Reading a nanobody interface on VapC

The starting design is a 122-residue nanobody, modelled against the ribonuclease VapC from a Candidatus Woesearchaeota archaeon. Every structure and binding outcome here is a computed prediction, with no affinity measurements behind it.

The target sequence is MESKICLDTDVVVNFLRGNKQEAEFIRSKEESADLAITYITLFELYYGAYKSSKKKDNVEAISNFLNRIKILNFTEESTRKAGELLAKLEKEGNIIEFRDLLIGTIALVDNYSMKTGNIKHFSKIDGLKILT

The starting binder is QVQLAESGGGLVQAGGSLRLSCAASGRGFGDSSMGWFRQAPGKERDFVAGIGWDGGSTYYADSVKGRFTITRDNYKNTLYLQMDSLKPEDTAVYYCKGAYRDFAGLRSADVWGQGTLVTVSS

Modelled complex:
């Protein structure tokens, strides 16, 4: 039963920018699912905000969004799994970007499905369920 | 954003050697595992050799073990493939590959170079 959904950064940014598809997805899931982001995504959101011309407004929008979702930690368990997976992927000749690895592994270990526009990249992570 | 450009391909006789270079521009070269792939006419791209995130661990397809050597120079932002004891079946377009995620996390993609042709004549 799918009740735990981890949002990739692209999904959150599209939601905060008022994209109708992403807004509909998030609102449809808020009462029926446990929505989360990783601290990797949170870093990316703040980095984007502080680079923008509307720093104050964007930081406030992030803070308001955080009141509505859970933030997943990079734990000892997810750290061990990430190291194992990276070594395995390298041995198989499968190249993955480091932040994608961390985001997907954190979601995997905490039994979250992944909502992302970067489907092909996250599909490299065995056992990670990706919502389309 | 990382951009990759291969060079060093050409025509060589069987038993000969070539060294391919893959120059990376932009950020993120040292943050990713990288690899060489090749595509013979009418075939899919196949893995040839990879180098780990640590910059030192190396991996090879069985068909090239003992003949090809992958190295990385993070100072020059360059990935190399030394190809020795070349065979006609090594004829292909060779591509380097890395993974990319922009700093804002909006897009992830595999990054490929444009390719360099290696032709091994008998």
């Amino acid at each position: 039963m799918e009740s735990k959904i981890c949002l990739d950064t692209d999904v959150v940014v599209n939601f905060l920018r008022g994209n109708k598809q992403e807004a509909e997805f998030i609102r449809s899931k808020e009462e029926s699912a446990d929505l989360a982001i990783t601290y990797i995504t949170l870093f990316e959101l703040y980095y984007g905000a502080y680079k923008s011309s509307k720093k104050k407004d964007n930081v406030e929008a992030i803070s308001n969004f955080l009141n509505r979702i859970k933030i997943l930690n990079f734990t000892e368990e997810s750290t061990r799994k990430a190291g194992e997976l990276l070594a395995k992927l390298e041995k198989e000749g499968n190249i993955i970007e480091f932040r994608d690895l961390l985001i997907g592994t954190i979601a995997l270990v905490d039994n979250y499905s992944m909502k992302t526009g970067n489907i092909k990249h996250f599909s490299k992570i065995d056992g990670l369920k990706i919502l389309t | 954003q990382v951009q990759l450009a291969e060079s060093g391909g050409g025509l060589v006789q069987a038993g000969g050697s070539l060294r391919l270079s893959c120059a990376a521009s932009g950020r993120g070269f040292g943050d990713s595992s990288m690899g060489w792939f090749r595509q013979a006419p009418g075939k899919e791209r196949d893995f040839v050799a990879g180098i780990g995130w640590d910059g030192g661990s190396t991996y090879y397809a069985d068909s090239v073990k003992g003949r090809f050597t992958i190295t990385r120079d993070n100072y020059k932002n360059t990935l190399y493939l030394q190809m020795d004891s070349l065979k006609p079946e090594d004829t292909a377009v060779y591509y380097c590959k890395g993974a990319y995620r922009d700093f804002a996390g909006l897009r992830s993609a595999d990054v490929w170079g444009q390719g360099t042709l290696v032709t091994v004549s008998s």

Residues are numbered sequentially along each chain, without an antibody numbering scheme. The binder's CDR3 loop makes most of the contacts. Its Arg101 forms salt bridges with the target's Asp8, Glu44 and Asp100, while Phe103 rests on target Tyr47, Leu106 on target Val13, and Ser108 hydrogen-bonds to target Asp100. From the other loops, Ser33, Trp53 and Tyr59 gather around target Glu90. Each mutant is made from, and compared with, the best binder so far, called the working design.

What is the expected affinity change for G98K with S108T? None to speak of, so the working design stays. Lys98, like the glycine, only grazes target Ile95. Thr108 keeps the hydrogen bond to target Asp100 and the contacts with Asn118 and His121, probably because it preserves serine's hydroxyl.

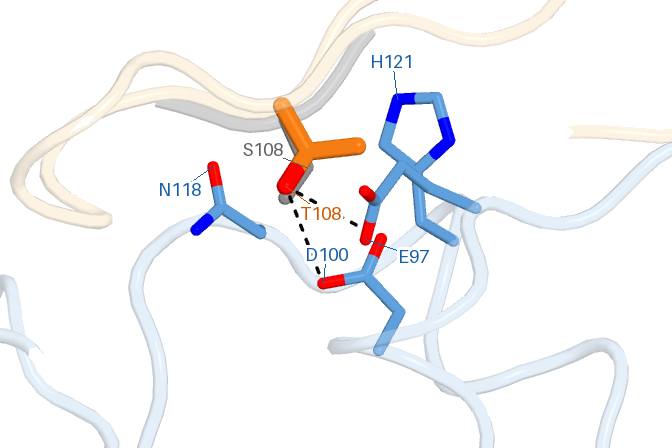
S108T beside target Asp100, Asn118 and His121, with the old side chain gray, the new one orange and target residues blue. Throughout, dashed lines are the polar contacts of just the one model drawn; the text goes by what most predictions agree on, which may be fewer bonds.

What does L106Y do to predicted binding? It enhances it, and the mutant becomes the working design. Leucine packed only on target Val13. Tyrosine also covers the target's Thr9, Asp10 and Glu44, hydrogen-bonds to the Glu44 backbone, and gains a bond from its own backbone to Asn118. A broad ring with a polar tip seems to suit this partly polar surface.

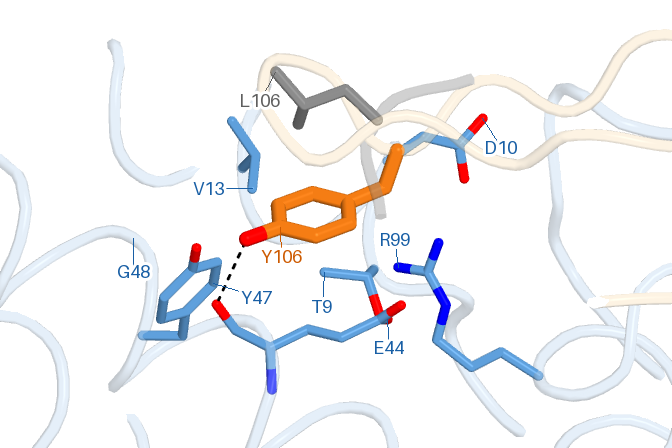
L106Y among target Thr9, Asp10, Val13 and Glu44.

Which word describes the predicted binding consequence of F103I? Decline. Phenylalanine lay against both Tyr47 and Arg99 of the target, whereas isoleucine keeps only Tyr47. A flat aromatic face is a good partner for arginine, and the shorter, branched side chain apparently cannot replace it.

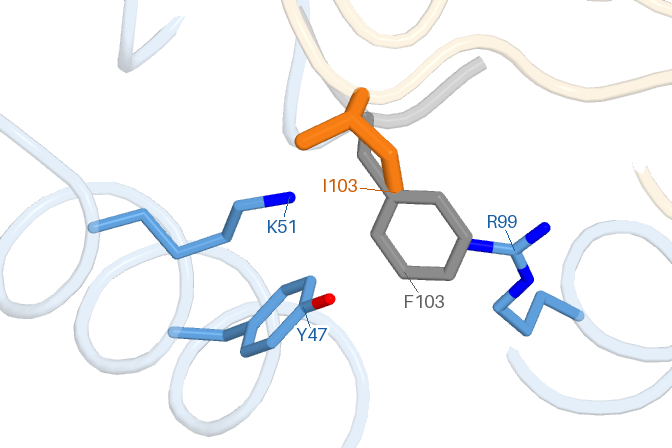
F103I near target Tyr47, Lys51 and Arg99.

How is affinity expected to change with D31W, S33D and Y106F? It falls steeply, and the model finds no reliable pose. Asp31 had touched target Glu97 and Phe98. Asp33 would place a negative charge beside target Glu90, and Phe106 lacks the hydroxyl to bond with the target's Glu44 backbone. Any of the changes could be responsible.

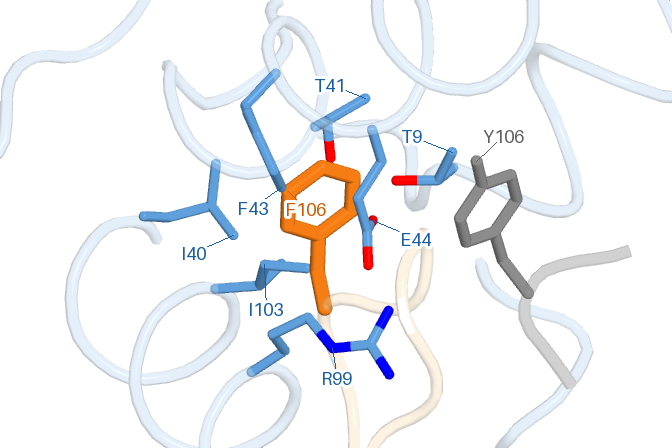
Y106F laid onto the earlier design's pose, near target Thr9, Phe43 and Glu44.

What does G35D do to binding in the model? It impairs it severely, leaving no dependable placement on the target. Gly35, in CDR1, only brushed target Ile95. Aspartate may bring bulk and charge into a tight, hydrophobic spot, or it may disturb the nanobody's own fold.

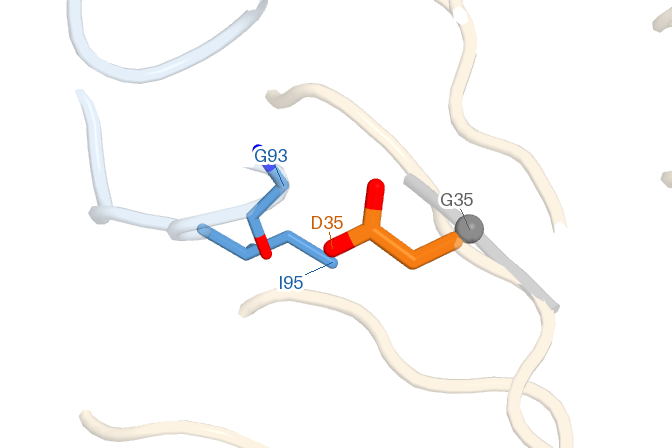
G35D laid onto the earlier design's pose, beside target Gly93 and Ile95.

What is predicted for binding with D102L? Decline. Asp102 scarcely met target Arg99, and leucine makes no lasting contact. Yet neighbouring Arg101 loses its backbone hydrogen bond to target Arg99, and binder Asp31 loses its hold on target Glu97 and Phe98. The aspartate may help shape the loop.

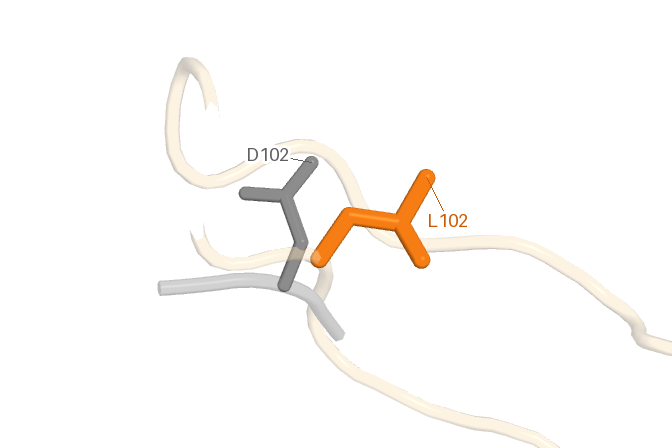
D102L, with no target residue close enough to be drawn.

What affinity change should we expect from A99F? A large decrease, with no trustworthy pose. The binder's Ala99 sat against target Ile96 and Glu97. A phenyl ring probably cannot fit where a methyl group already meets the surface.

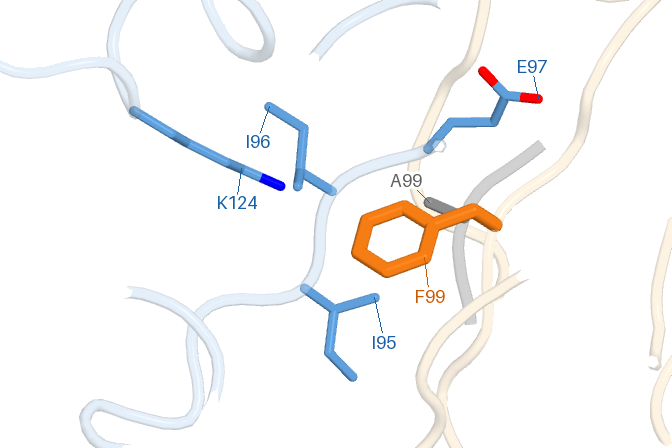
A99F laid onto the earlier design's pose, near target Ile95, Ile96 and Glu97.

What do S33M, A104Y and G105S do to predicted binding? They enhance it, and all three are carried forward. Met33 keeps the contact with target Glu90 and extends its flexible, nonpolar chain to Ile95. Tyr104 retains a backbone hydrogen bond to target Arg17 and now packs against it too. Ser105 only skims the target's Asp10 and Arg17. The added packing is a plausible cause, but the credit belongs to the set.

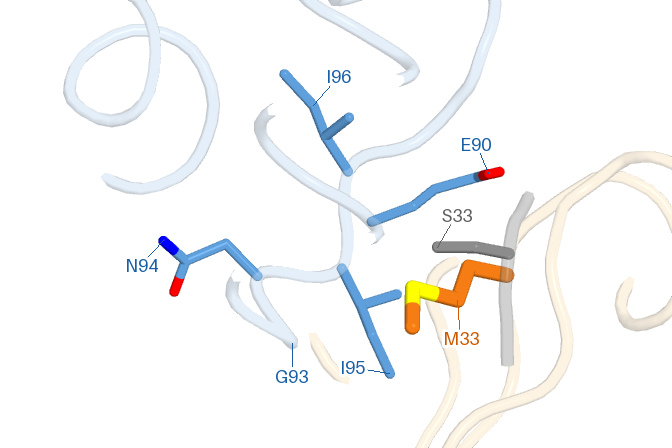
S33M near target Glu90, Gly93 and Ile95.

How would you sum up the predicted effect of S108A on binding? A steep decline. Alanine keeps the backbone bond to target Asn118 but has no hydroxyl to offer Asp100. Binder Arg101 also loses hydrogen bonds to target Thr9 and Arg99, suggesting that the serine helps hold the surrounding loop in position.

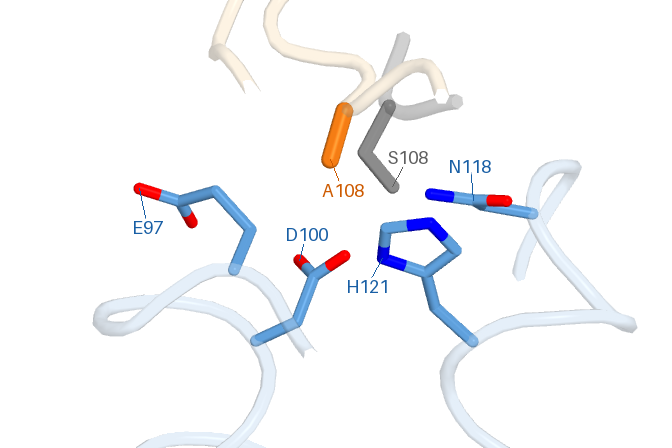
S108A near target Glu97, Asp100, Asn118 and His121.

What is the expected affinity change for M34W with R101H? A decrease. Residue 34 is at the fringe of target Ile95 either way. His101 hydrogen-bonds to target Glu44, but arginine's salt bridges to Asp8, Glu44 and Asp100 are gone. Histidine is shorter and mostly neutral, which probably suits this acidic cluster less well, although the tryptophan may share the blame.

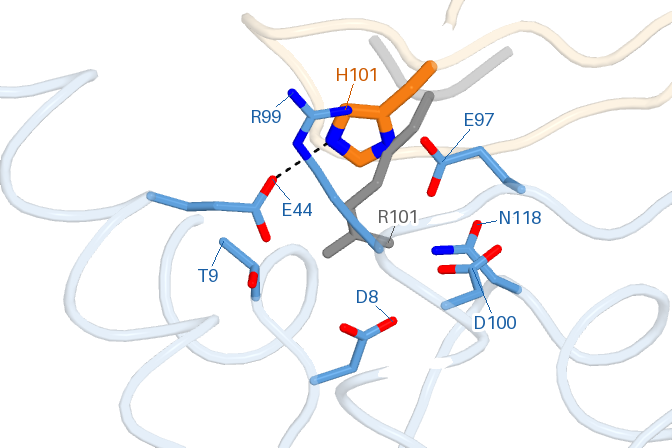
R101H facing target Asp8, Glu44 and Asp100.

What do M34L and G98L do to modelled binding? They enhance it, and both join the working design. Like the residues they replace, the leucines hardly reach target Ile95. Binder Ala99 regains packing on target Ile96, while Asp110 loses its hydrogen bonds to target His121. These contacts do not clearly explain the gain.

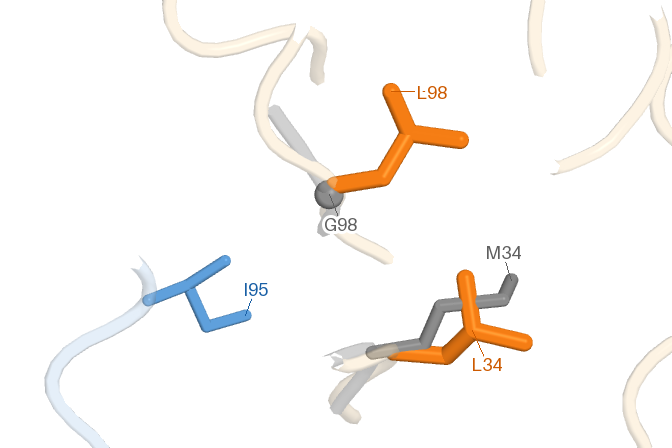
M34L and G98L beside target Ile95.

How would you describe predicted binding with Y104K, R107A and S108A? Much weaker. Lys104 keeps the backbone bond to target Arg17 but loses the ring's packing. In the working design, Arg107 forms a salt bridge with target Asp10 and a hydrogen bond to the Gly117 backbone, and alanine loses both. Ala108 again gives up target Asp100. Since S108A was very costly alone, the effect of the other mutations is uncertain.

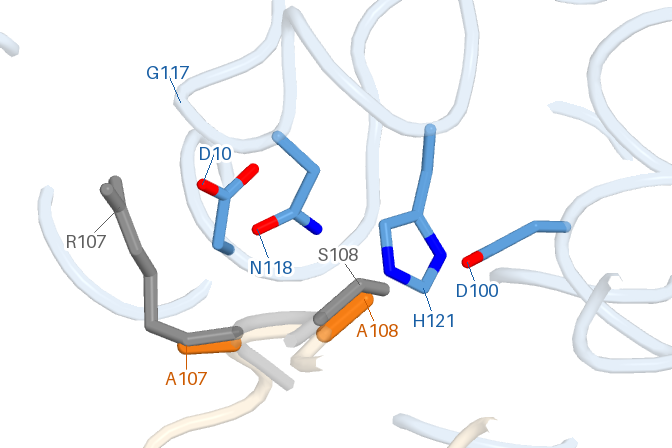
S108A and R107A near target Asp10, Asp100, Gly117 and Asn118.

Which way is affinity expected to move with K97R, Y106L and S108D? Sharply down, and the model cannot settle on a pose. Binder Lys97 packed on target Ile95 near Lys124, and arginine keeps that like charge while adding bulk. Leu106 undoes an earlier gain, and Asp108 would face the target's equally negative Asp100. Repulsion is plausible, but no single cause is isolated.

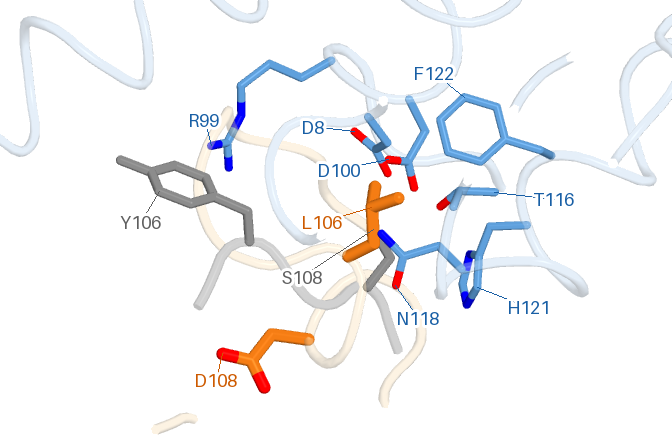
Y106L and S108D laid onto the earlier design's pose, near target Asp8, Asp100, Asn118 and His121.

What do M33Y and Y104I do to predicted binding? They impair it. Tyr33 still packs on target Glu90 and Ile95 and adds a hydrogen bond to the Glu90 backbone, but binder Trp53 loses its bond to that residue. Ile104 loses both the packing and the backbone bond to target Arg17. The new bond apparently does not make up for these losses.

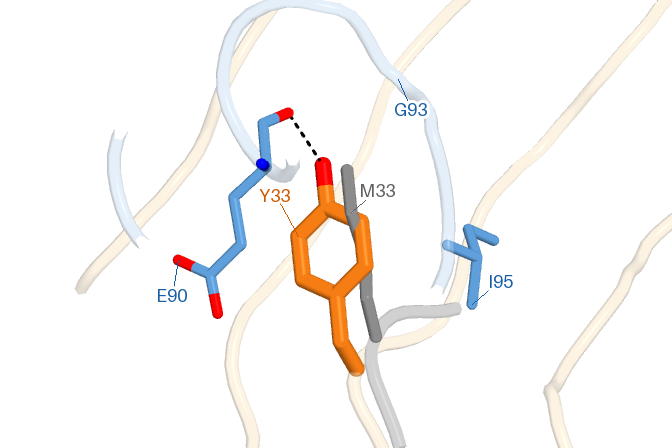
M33Y beside target Glu90, Gly93 and Ile95.

What, in brief, is the predicted binding consequence of Y59K with R107H? A large decline. Tyr59 hydrogen-bonded to target Glu90 and packed on Glu90 and Lys91, whereas lysine touches only the like-charged Lys91. His107 loses arginine's grip on target Asp10 and Gly117. Binder Trp53 also slips from target Leu86, so contacts suffer on both sides of the interface.

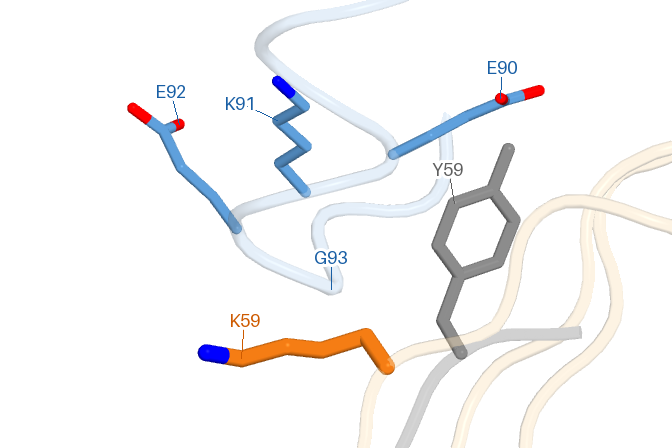
Y59K near target Glu90 and Lys91.

What is the expected affinity change for Y106D? A large decrease. Aspartate still touches target Thr9 and Asp10, but loses the packing on Val13 and the hydrogen bond to the Glu44 backbone. It also sets a negative charge near Glu44, so reduced coverage and repulsion probably act together.

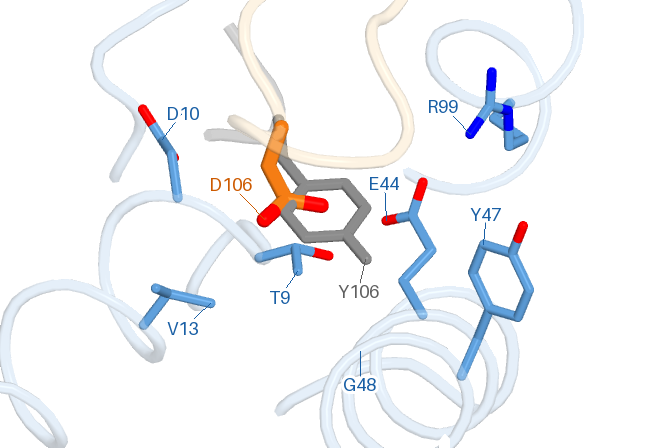
Y106D among target Thr9, Asp10, Val13 and Glu44.

What do D31N, Y59S and D110Y do to computed binding? They impair it severely. Residue 31 stays at the margin of target Phe98. Ser59 bonds to the target's Glu90 backbone but loses the ring's packing there, and binder Trp53 again leaves target Leu86. Tyr110 gains contacts with target Ile95 and His121 at the price of salt bridges to Lys120 and Lys124. The individual costs cannot be separated.

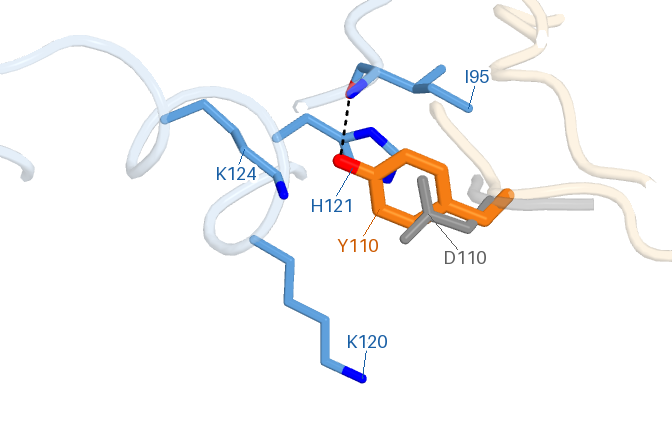
D110Y near target Ile95, Lys120, His121 and Lys124.

How would you sum up the binding prediction for S108G? A steep decline. Glycine keeps the backbone bond to target Asn118 but loses the hydrogen bond to Asp100 and the packing on Asn118 and His121. Alanine fares badly here too, while the threonine mutant held level, which points to the hydroxyl as the important feature.

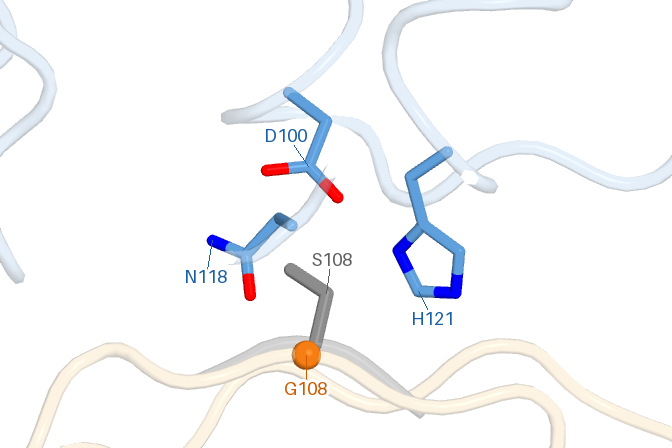
S108G beside target Asp100, Asn118 and His121.

The best design overall carries S33M, M34L, G98L, A104Y, G105S and L106Y. It is predicted to bind far better than the start, with a confidently modelled interface.

Its sequence is QVQLAESGGGLVQAGGSLRLSCAASGRGFGDSMLGWFRQAPGKERDFVAGIGWDGGSTYYADSVKGRFTITRDNYKNTLYLQMDSLKPEDTAVYYCKLAYRDFYSYRSADVWGQGTLVTVSS

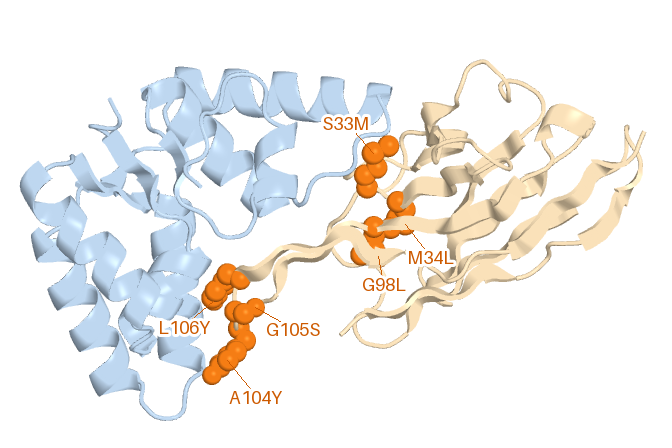
The final complex, with the target pale blue, the binder pale orange and the side chains that differ from the start as orange spheres.

What, then, does this target want? The predictions favor a CDR3 that matches its acidic surface. The clearest preferences are a small hydroxyl side chain at binder position 108 for target Asp100, tyrosine at 106 across target Thr9, Asp10, Val13 and Glu44, and phenylalanine at 103 against target Tyr47 and Arg99. Evidence from combined mutations also supports Arg101 in the target's acidic cluster, Arg107 at target Asp10, Tyr104 on target Arg17, and Asp110 by target Lys120 and Lys124. Around target Glu90 and Ile95, the favored arrangement is the binder's Met33, Trp53 and Tyr59.

The predictions argue against negative charge at binder position 106 or 35, a bulky ring at 99, and removing the hydroxyl at 108. They also favor keeping Asp102, a reminder that a residue with little direct contact can still matter to the interface.